The starting design is a 70-residue helical minibinder set against a winged helix-turn-helix transcriptional regulator from Klebsiella.

Target sequence: MEETGKTAAGKSPLSSKNEILSGCQAQTIFNHITSKWGVKTIIVLMQGELRFSQLKRHLHNITDRMLIKTLHELEEDGLICREFNETERNKAFYSLSSEGNELAVILKSVTEWVQSFSTRSS

Starting binder: MRELLRIARRTGEAAARDDERARQRYRQELLREARRLGSPRAELIALGFILIAVVDPELFERFHRAVENQ

Folding the sequences together gives this model.
């Protein structure tokens, strides 16, 4: 019956193509980066490491739940680090990872490029 | 490039009405269209729209006009 259907030429190529082109992990990370709170968190952390309460103060009107979610997503993506020091073991500090810092620089450069592009054409 | 600009307009409109779900949907369409065009320039333009849509609506409009005038 479906041994030729097992090759599933039409389905298999479509599935493989979709999986390859989708880049599910890359798309998920991009979604987190370009979210309202994701972008702002990355920008704020460019100034240096911050505690949760400091981040919340910089991110006006964010709820605890939303900040926890945002930080979790960015940490899972490998873009921020959560660390504890010896004297304040129950207080986490958040900073950009090496990759996060590289990305933040790129995001800043894109914003500057957009600004330049818009001025040049105007 | 006309389709890219049309999708970008929808992205900006979704951002303006604070419709994050719609904005994320149009973001995906924008990237898909940029990849279809097959040029690094198109992808950079799409990224620009995506990044500034929620941060700077005024710059978004200037950028849209600038791309349109190319």
């Amino acid at each position: 019956m479906e041994e030729t259907g097992k090759t599933a030429a039409g389905k298999s190529p479509l599935s493989s193509k979709n999986e390859i082109l989708s880049g599910c992990q890359a798309q998920t990370i991009f979604n987190h980066i370009t979210s309202k709170w994701g972008v702002k968190t990355i920008i704020v952390l460019m100034q240096g490491e911050l505690r949760f309460s400091q981040l919340k103060r910089h991110l006006h009107n964010i709820t605890d739940r939303m900040l926890i979610k945002t930080l979790h997503e960015l940490e899972e993506d490998g873009l921020i680090c959560r660390e504890f020091n010896e004297t304040e073991r129950n207080k986490a500090f958040y900073s950009l990872s090496s990759e996060g810092n590289e990305l933040a620089v790129i995001l800043k450069s894109v914003t500057e490029w957009v600004q330049s592009f818009s001025t040049r054409s105007s | 490039m006309r389709e890219l600009l049309r999708i970008a307009r929808r992205t900006g409109e979704a951002a303006a009405r604070d419709d994050e779900r719609a904005r994320q949907r149009y973001r995906q369409e924008l990237l898909r269209e940029a990849r279809r065009l097959g040029s690094p320039r198109a992808e950079l333009i799409a990224l620009g729209f995506i990044l500034i849509a929620v941060v700077d609506p005024e710059l978004f409009e200037r950028f849209h006009r600038a791309v349109e005038n190319q």

The binder's second helix lies against target Phe30, Asn31 and Thr34. Its third lays leucines and isoleucines across a largely nonpolar surface that includes target Phe30, Leu107, Val110, Trp113 and Val114, and its fourth gathers around target Phe117. All structures and binding outcomes here are computed, and none has been checked by experiment.

## Step 1: Q24R+R41E

Binder Gln24 grazes target Asn31, and binder Arg41 grazes target Phe117. Is binding predicted to be tighter or looser after Q24R+R41E?

Prediction: Tighter, and this becomes the running best. Arg24 packs against target Asn31 as binder Arg27 stops doing so, while Glu41 stays marginal. Binder Val55 also meets target Val39. The new packing may explain the gain, but neither replacement is tested alone.

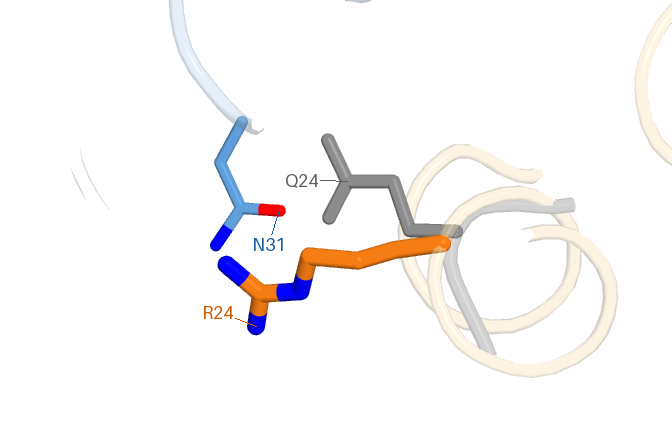
Q24R beside target Asn31, with the old side chain gray, the new one orange and target residues blue. Here and below, any dashes link polar atoms that lie close in one sampled model; the text counts only contacts that most of the models share.

## Step 2: L44Y+I45H

Leu44 and Ile45, in the binder's third helix, both rest on target Trp113. Does L44Y+I45H give better predicted affinity than the running best has?

Prediction: No, far poorer affinity, and the pair is dropped. The variant cannot be placed reliably on the target. Bulkier, more polar rings may fit against the tryptophan less well than aliphatic side chains do.

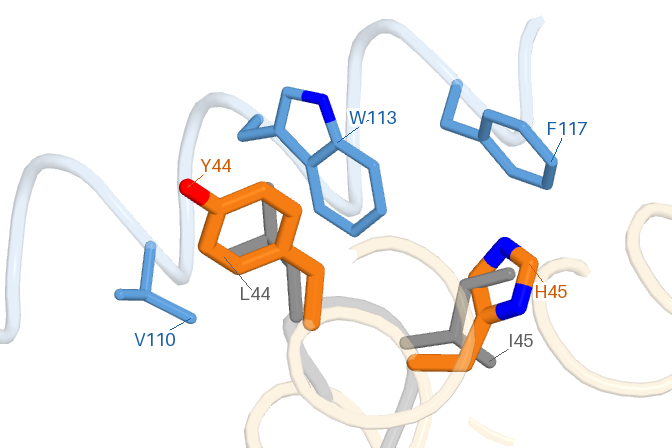
L44Y+I45H with target Val110, Trp113 and Phe117.

## Step 3: V55K

Val55, in a binder loop, leans on target Val39. In which predicted bin does V55K belong: stronger binder, weaker binder, or no change?

Prediction: Weaker binder, so the running best stands. No dependable bound arrangement emerges. A positive charge may be unwelcome beside nonpolar Val39 and the target's nearby Lys40.

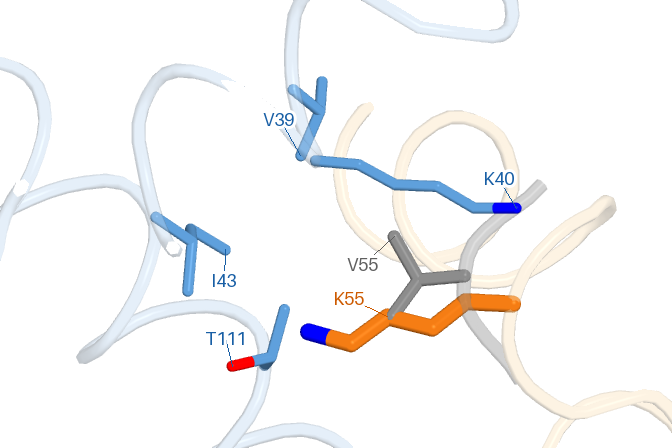
V55K with target Val39, Lys40, Ile43 and Thr111.

## Step 4: V55Q

The same binder valine, against target Val39, now becomes glutamine. Is V55Q modelled as affinity-enhancing, affinity-reducing, or affinity-neutral?

Prediction: Affinity-enhancing, and it is kept. Gln55 preserves the packing against Val39, so the contacts alone do not explain the gain. The contrast with lysine suggests that this spot accepts a neutral polar group more readily than a positive one.

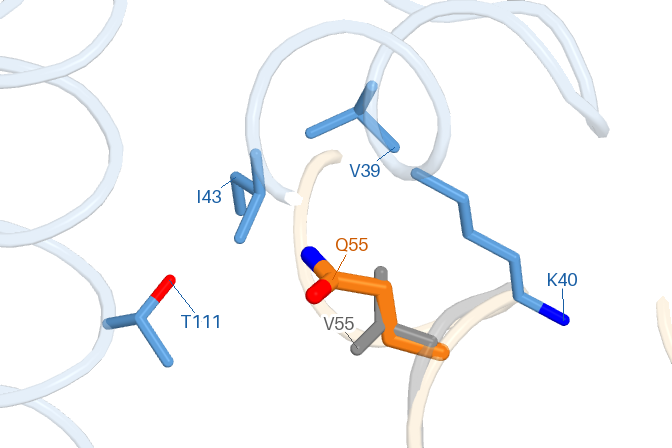
V55Q with target Val39, Lys40, Ile43 and Thr111.

## Step 5: E20Y+A66V

In the binder, second-helix Glu20 brushes target Ser35 and Lys36, while fourth-helix Ala66 sits against target Phe117. Should we expect tighter or looser binding after E20Y+A66V?

Prediction: Much looser, and both are discarded. The binder's position becomes uncertain. Branched valine may crowd Phe117, or removing glutamate may cost an attraction to Lys36; the two effects cannot be separated here.

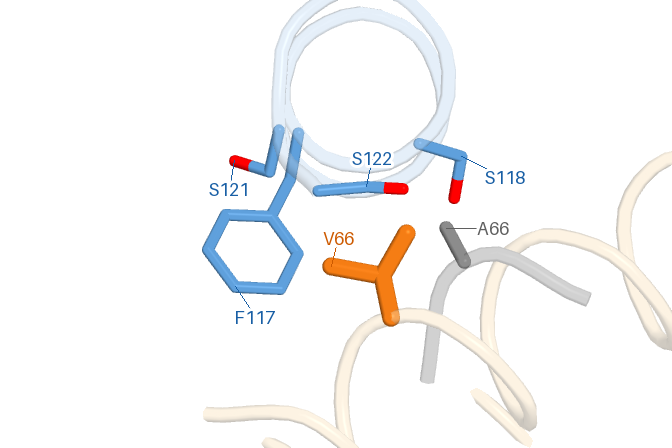
A66V with target Phe117, Ser118, Ser121 and Ser122.

## Step 6: V54Y

Binder loop residue Val54 contacts Lys36 in a target loop. Does V54Y improve computed affinity over the running best?

Prediction: Yes, better affinity, and it is carried forward. Tyr54 covers target Ser35 as well as Lys36. Binder Gln55 loses its packing against target Val39, and binder Gln70 loses a hydrogen bond to target Ser121, but the ring's broader coverage of the loop plausibly outweighs both.

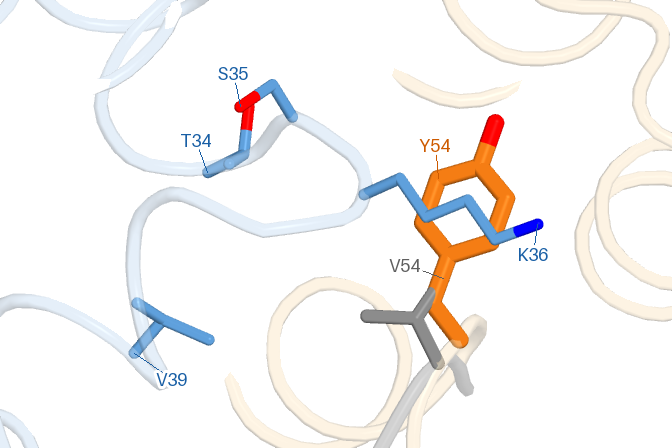
V54Y with target Thr34, Ser35, Lys36 and Val39.

## Step 7: R27F+L51G

Arg27, in the binder's second helix, lies on target Phe30 and hydrogen-bonds to Asn31 and Thr34. Leu51, in its third, nestles against target Leu107 and Val110. Is R27F+L51G predicted to give a stronger binder, a weaker binder, or no change?

Prediction: A far weaker binder, which is set aside. No trustworthy complex is obtained. Glycine removes a nonpolar side chain and tends to destabilise helices, making it a likely cause, though the phenylalanine may contribute.

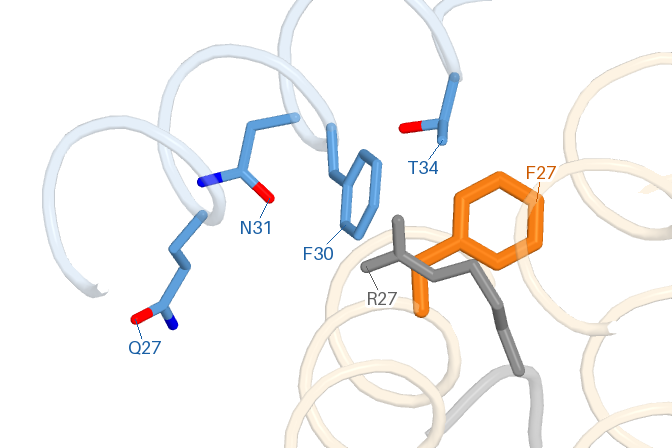
R27F with target Gln27, Phe30, Asn31 and Thr34.

## Step 8: F63L

Phe63, in the binder's fourth helix, spans target Trp113, Val114 and Phe117, with a backbone hydrogen bond to Ser118. Is F63L expected to enhance affinity, reduce it, or be neutral?

Prediction: Affinity-reducing, so Phe63 stays. Of those partners, Leu63 keeps only Phe117. Binder Ile45 gains packing against target Trp113, but that apparently cannot make up for the reach of the aromatic ring.

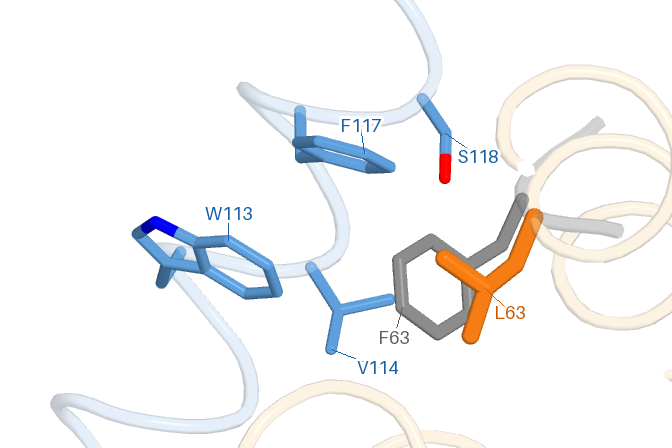
F63L with target Trp113, Val114, Phe117 and Ser118.

## Step 9: G48S

Gly48, in the binder's third helix, only just reaches target Val110 and Val114. Is modelled binding tighter or looser after G48S?

Prediction: Looser, and glycine is retained. Ser48 merely skims target Val110, Trp113 and Val114. Binder Gln55 regains target Val39, but binder Leu44 and Leu47 lose their packing against Val110, as Ile52 does against Val114. Even a small side chain here may hold the helix off the target.

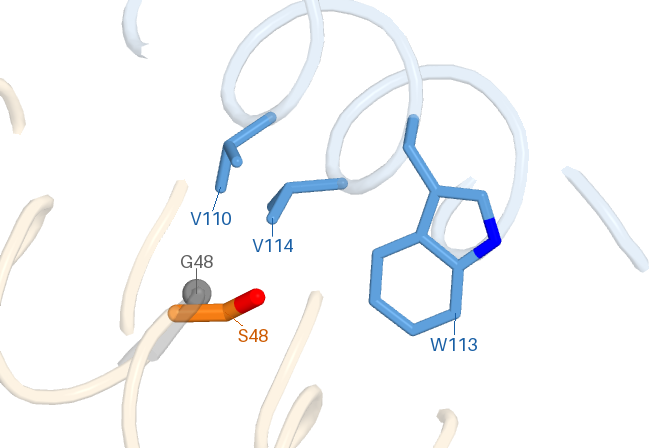
G48S with target Val110, Trp113 and Val114.

## Step 10: R27M+Q28R

Binder Arg27 contacts target Phe30 and hydrogen-bonds to Asn31 and Thr34, while its helix neighbour Gln28 lightly touches target Gln27. Does R27M+Q28R give better predicted affinity than the running best?

Prediction: Yes, better affinity, and both are adopted. Met27 gives up the hydrogen bonds and packs against target Phe30 and Thr34; Arg28 remains peripheral. Flexible, nonpolar methionine may suit the aromatic ring and threonine's methyl group, although the credit could belong to either replacement.

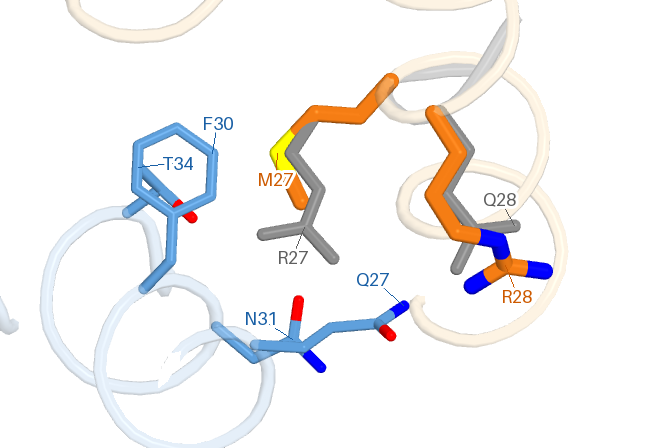
R27M+Q28R with target Gln27, Phe30, Asn31 and Thr34.

## Step 11: L4I

Leu4, in the binder's first helix, has no lasting contact with the target. Which predicted bin fits L4I: stronger binder, weaker binder, or no change?

Prediction: No change to speak of, and Leu4 remains. Ile4 does not engage the target either, so this conservative swap probably leaves the interface undisturbed.

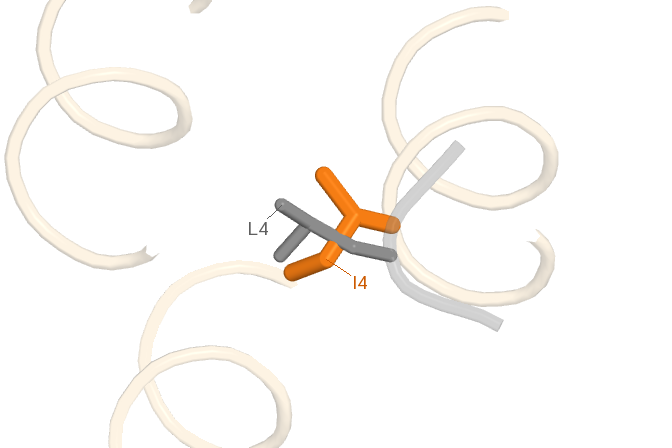
L4I, with no target residue near enough to draw.

## Step 12: R23E+L31R

On the binder's second helix, Arg23 now only grazes target Asn31, Thr34 and Ser35, while Leu31 presses against target Phe30. Is R23E+L31R computed to be affinity-enhancing, affinity-reducing, or affinity-neutral?

Prediction: Strongly affinity-reducing, and neither is kept. The binder finds no convincing placement. Putting a charge against Phe30 may spoil nonpolar packing, and the charge reversal at binder position 23 may add to the cost.

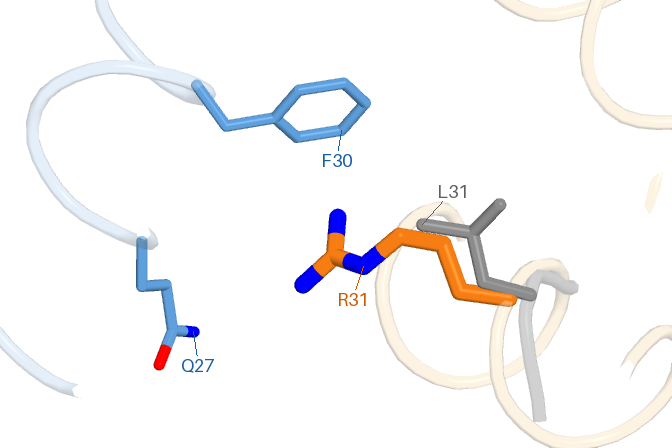
L31R laid onto the earlier design's pose, with target Gln27 and Phe30.

## Step 13: L44K+G48Y

In the binder's third helix, Leu44 rests on target Val110 and Trp113, and Gly48 scarcely meets Val110 and Val114. Is predicted binding tighter or looser after L44K+G48Y?

Prediction: Far looser, leaving the running best unchanged. Tyr48 contacts target Val110, Trp113 and Val114, but Lys44 has no steady partner. Packing is also lost between binder Met27, Leu47 and Val67 and target Thr34, Val110 and Phe117, respectively. The ring may act as a wedge, consistent with the serine result, while lysine probably suits this nonpolar patch poorly.

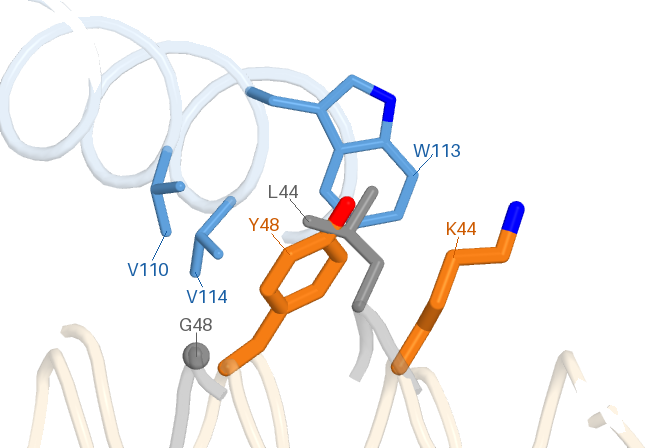
L44K+G48Y with target Val110, Trp113 and Val114.

## Step 14: L37S

Leu37, in the binder's second helix, makes no sustained target contact. Does L37S give better expected affinity than the running best has?

Prediction: No, about equal affinity, and it is not carried forward. Ser37 also stays clear of the target, which likely explains why a smaller, polar side chain matters little.

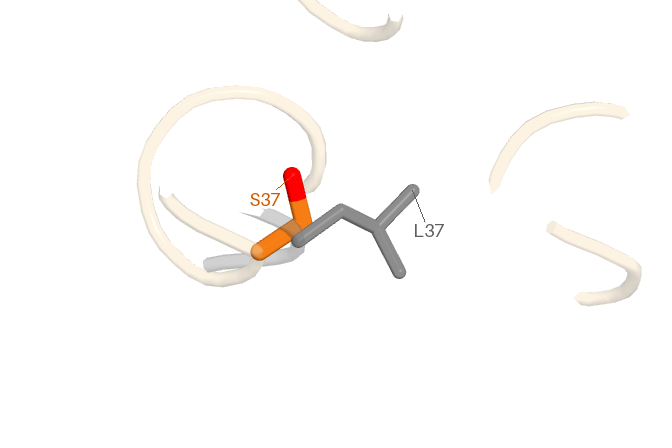
L37S, with no target residue close enough to show.

## Step 15: T11D+H64Y

Neither Thr11, in the binder's first helix, nor His64, in its fourth, touches the target consistently. Which predicted category fits T11D+H64Y: affinity-enhancing, affinity-reducing, or affinity-neutral?

Prediction: Affinity-enhancing, and the pair joins the running best. Neither new residue has a steady target partner. Elsewhere, binder Glu20 gains a hydrogen bond to the backbone of target Lys36, and binder Leu47 loses its packing against target Phe30. An indirect shift is possible, but the contacts offer no clear explanation.

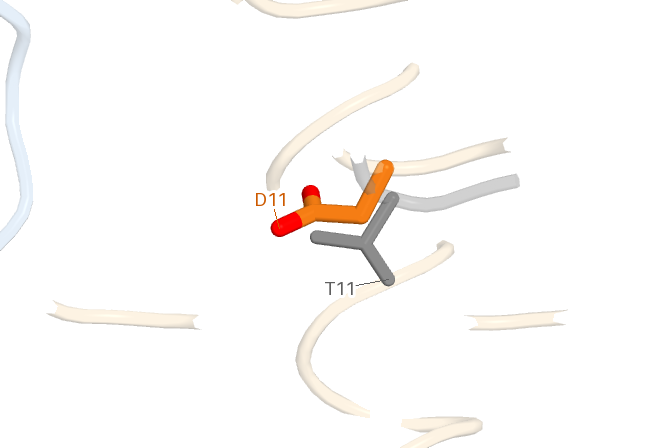
T11D, with no target residue within drawing range.

## Step 16: I45T+L51R

In the binder's third helix, Ile45 brushes target Trp113, and Leu51 fits against target Leu107 and Val110. Is I45T+L51R modelled as a stronger binder, a weaker binder, or no change?

Prediction: A much weaker binder, and both are dropped. No reliable binding geometry results. Burying arginine's charge among nonpolar residues is a plausible cause, though the threonine's share is unknown.

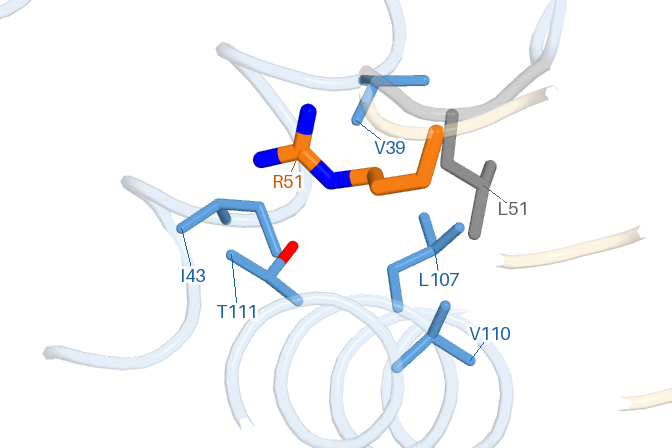
L51R with target Val39, Ile43, Leu107, Val110 and Thr111.

## Step 17: R62Q

Arg62, in the binder's fourth helix, makes glancing contact with target Ser118. Is computed binding tighter or looser after R62Q?

Prediction: Looser, so Arg62 stays. Gln62 touches Ser118 just as lightly, and the contacts do not account for the loss.

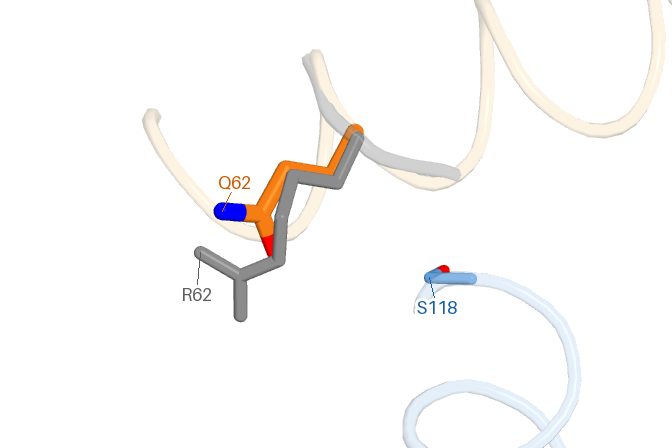
R62Q beside target Ser118.

## The overall best design

The best design carries T11D+Q24R+R27M+Q28R+R41E+V54Y+V55Q+H64Y. It is predicted to bind far better than the start, with a confidently modelled interface.

Final binder: MRELLRIARRDGEAAARDDERARRRYMRELLREARRLGSPEAELIALGFILIAYQDPELFERFYRAVENQ

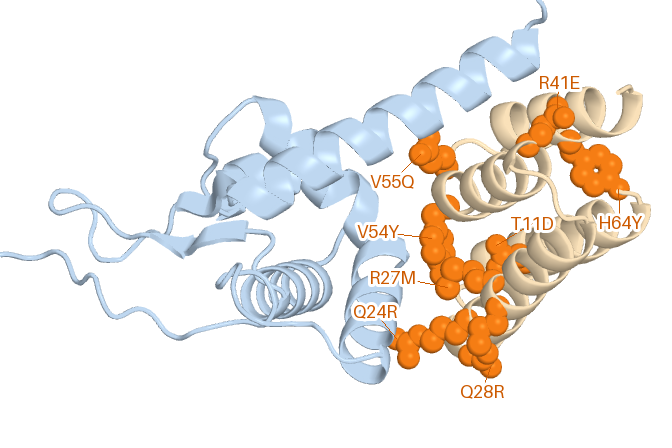
The whole final complex, with the target pale blue, the binder pale orange and side chains that differ from the start as orange spheres.

## What this target wants

The predictions favor a close-fitting nonpolar face against target Leu107, Val110, Trp113, Val114 and Phe117. Binder Leu44, Leu47, Leu51, Ile52, Leu59, Phe63, Ala66 and Val67 supply it. Single replacements give the clearest guidance: binder position 63 prefers phenylalanine's broad ring to leucine, and position 48 prefers glycine even to serine. A second patch, target Phe30 and Thr34, takes nonpolar binder side chains such as Met27, Leu31 and Ile50.

Around the rim, the predictions favor tyrosine at binder position 54, against target Ser35 and Lys36, neutral glutamine at 55, and arginine over glutamine at 62. Polar contacts complete the modelled interface: binder Asp18 forms a salt bridge with target Lys36, and binder Glu20 and Arg23 hydrogen-bond to the target backbone at Lys36 and Thr34, respectively.

The predictions disfavor lysine at binder position 55 and added bulk at 48. They also argue against charges at 31, 44 or 51 and against removing the side chain at 51, although those warnings rest on paired replacements.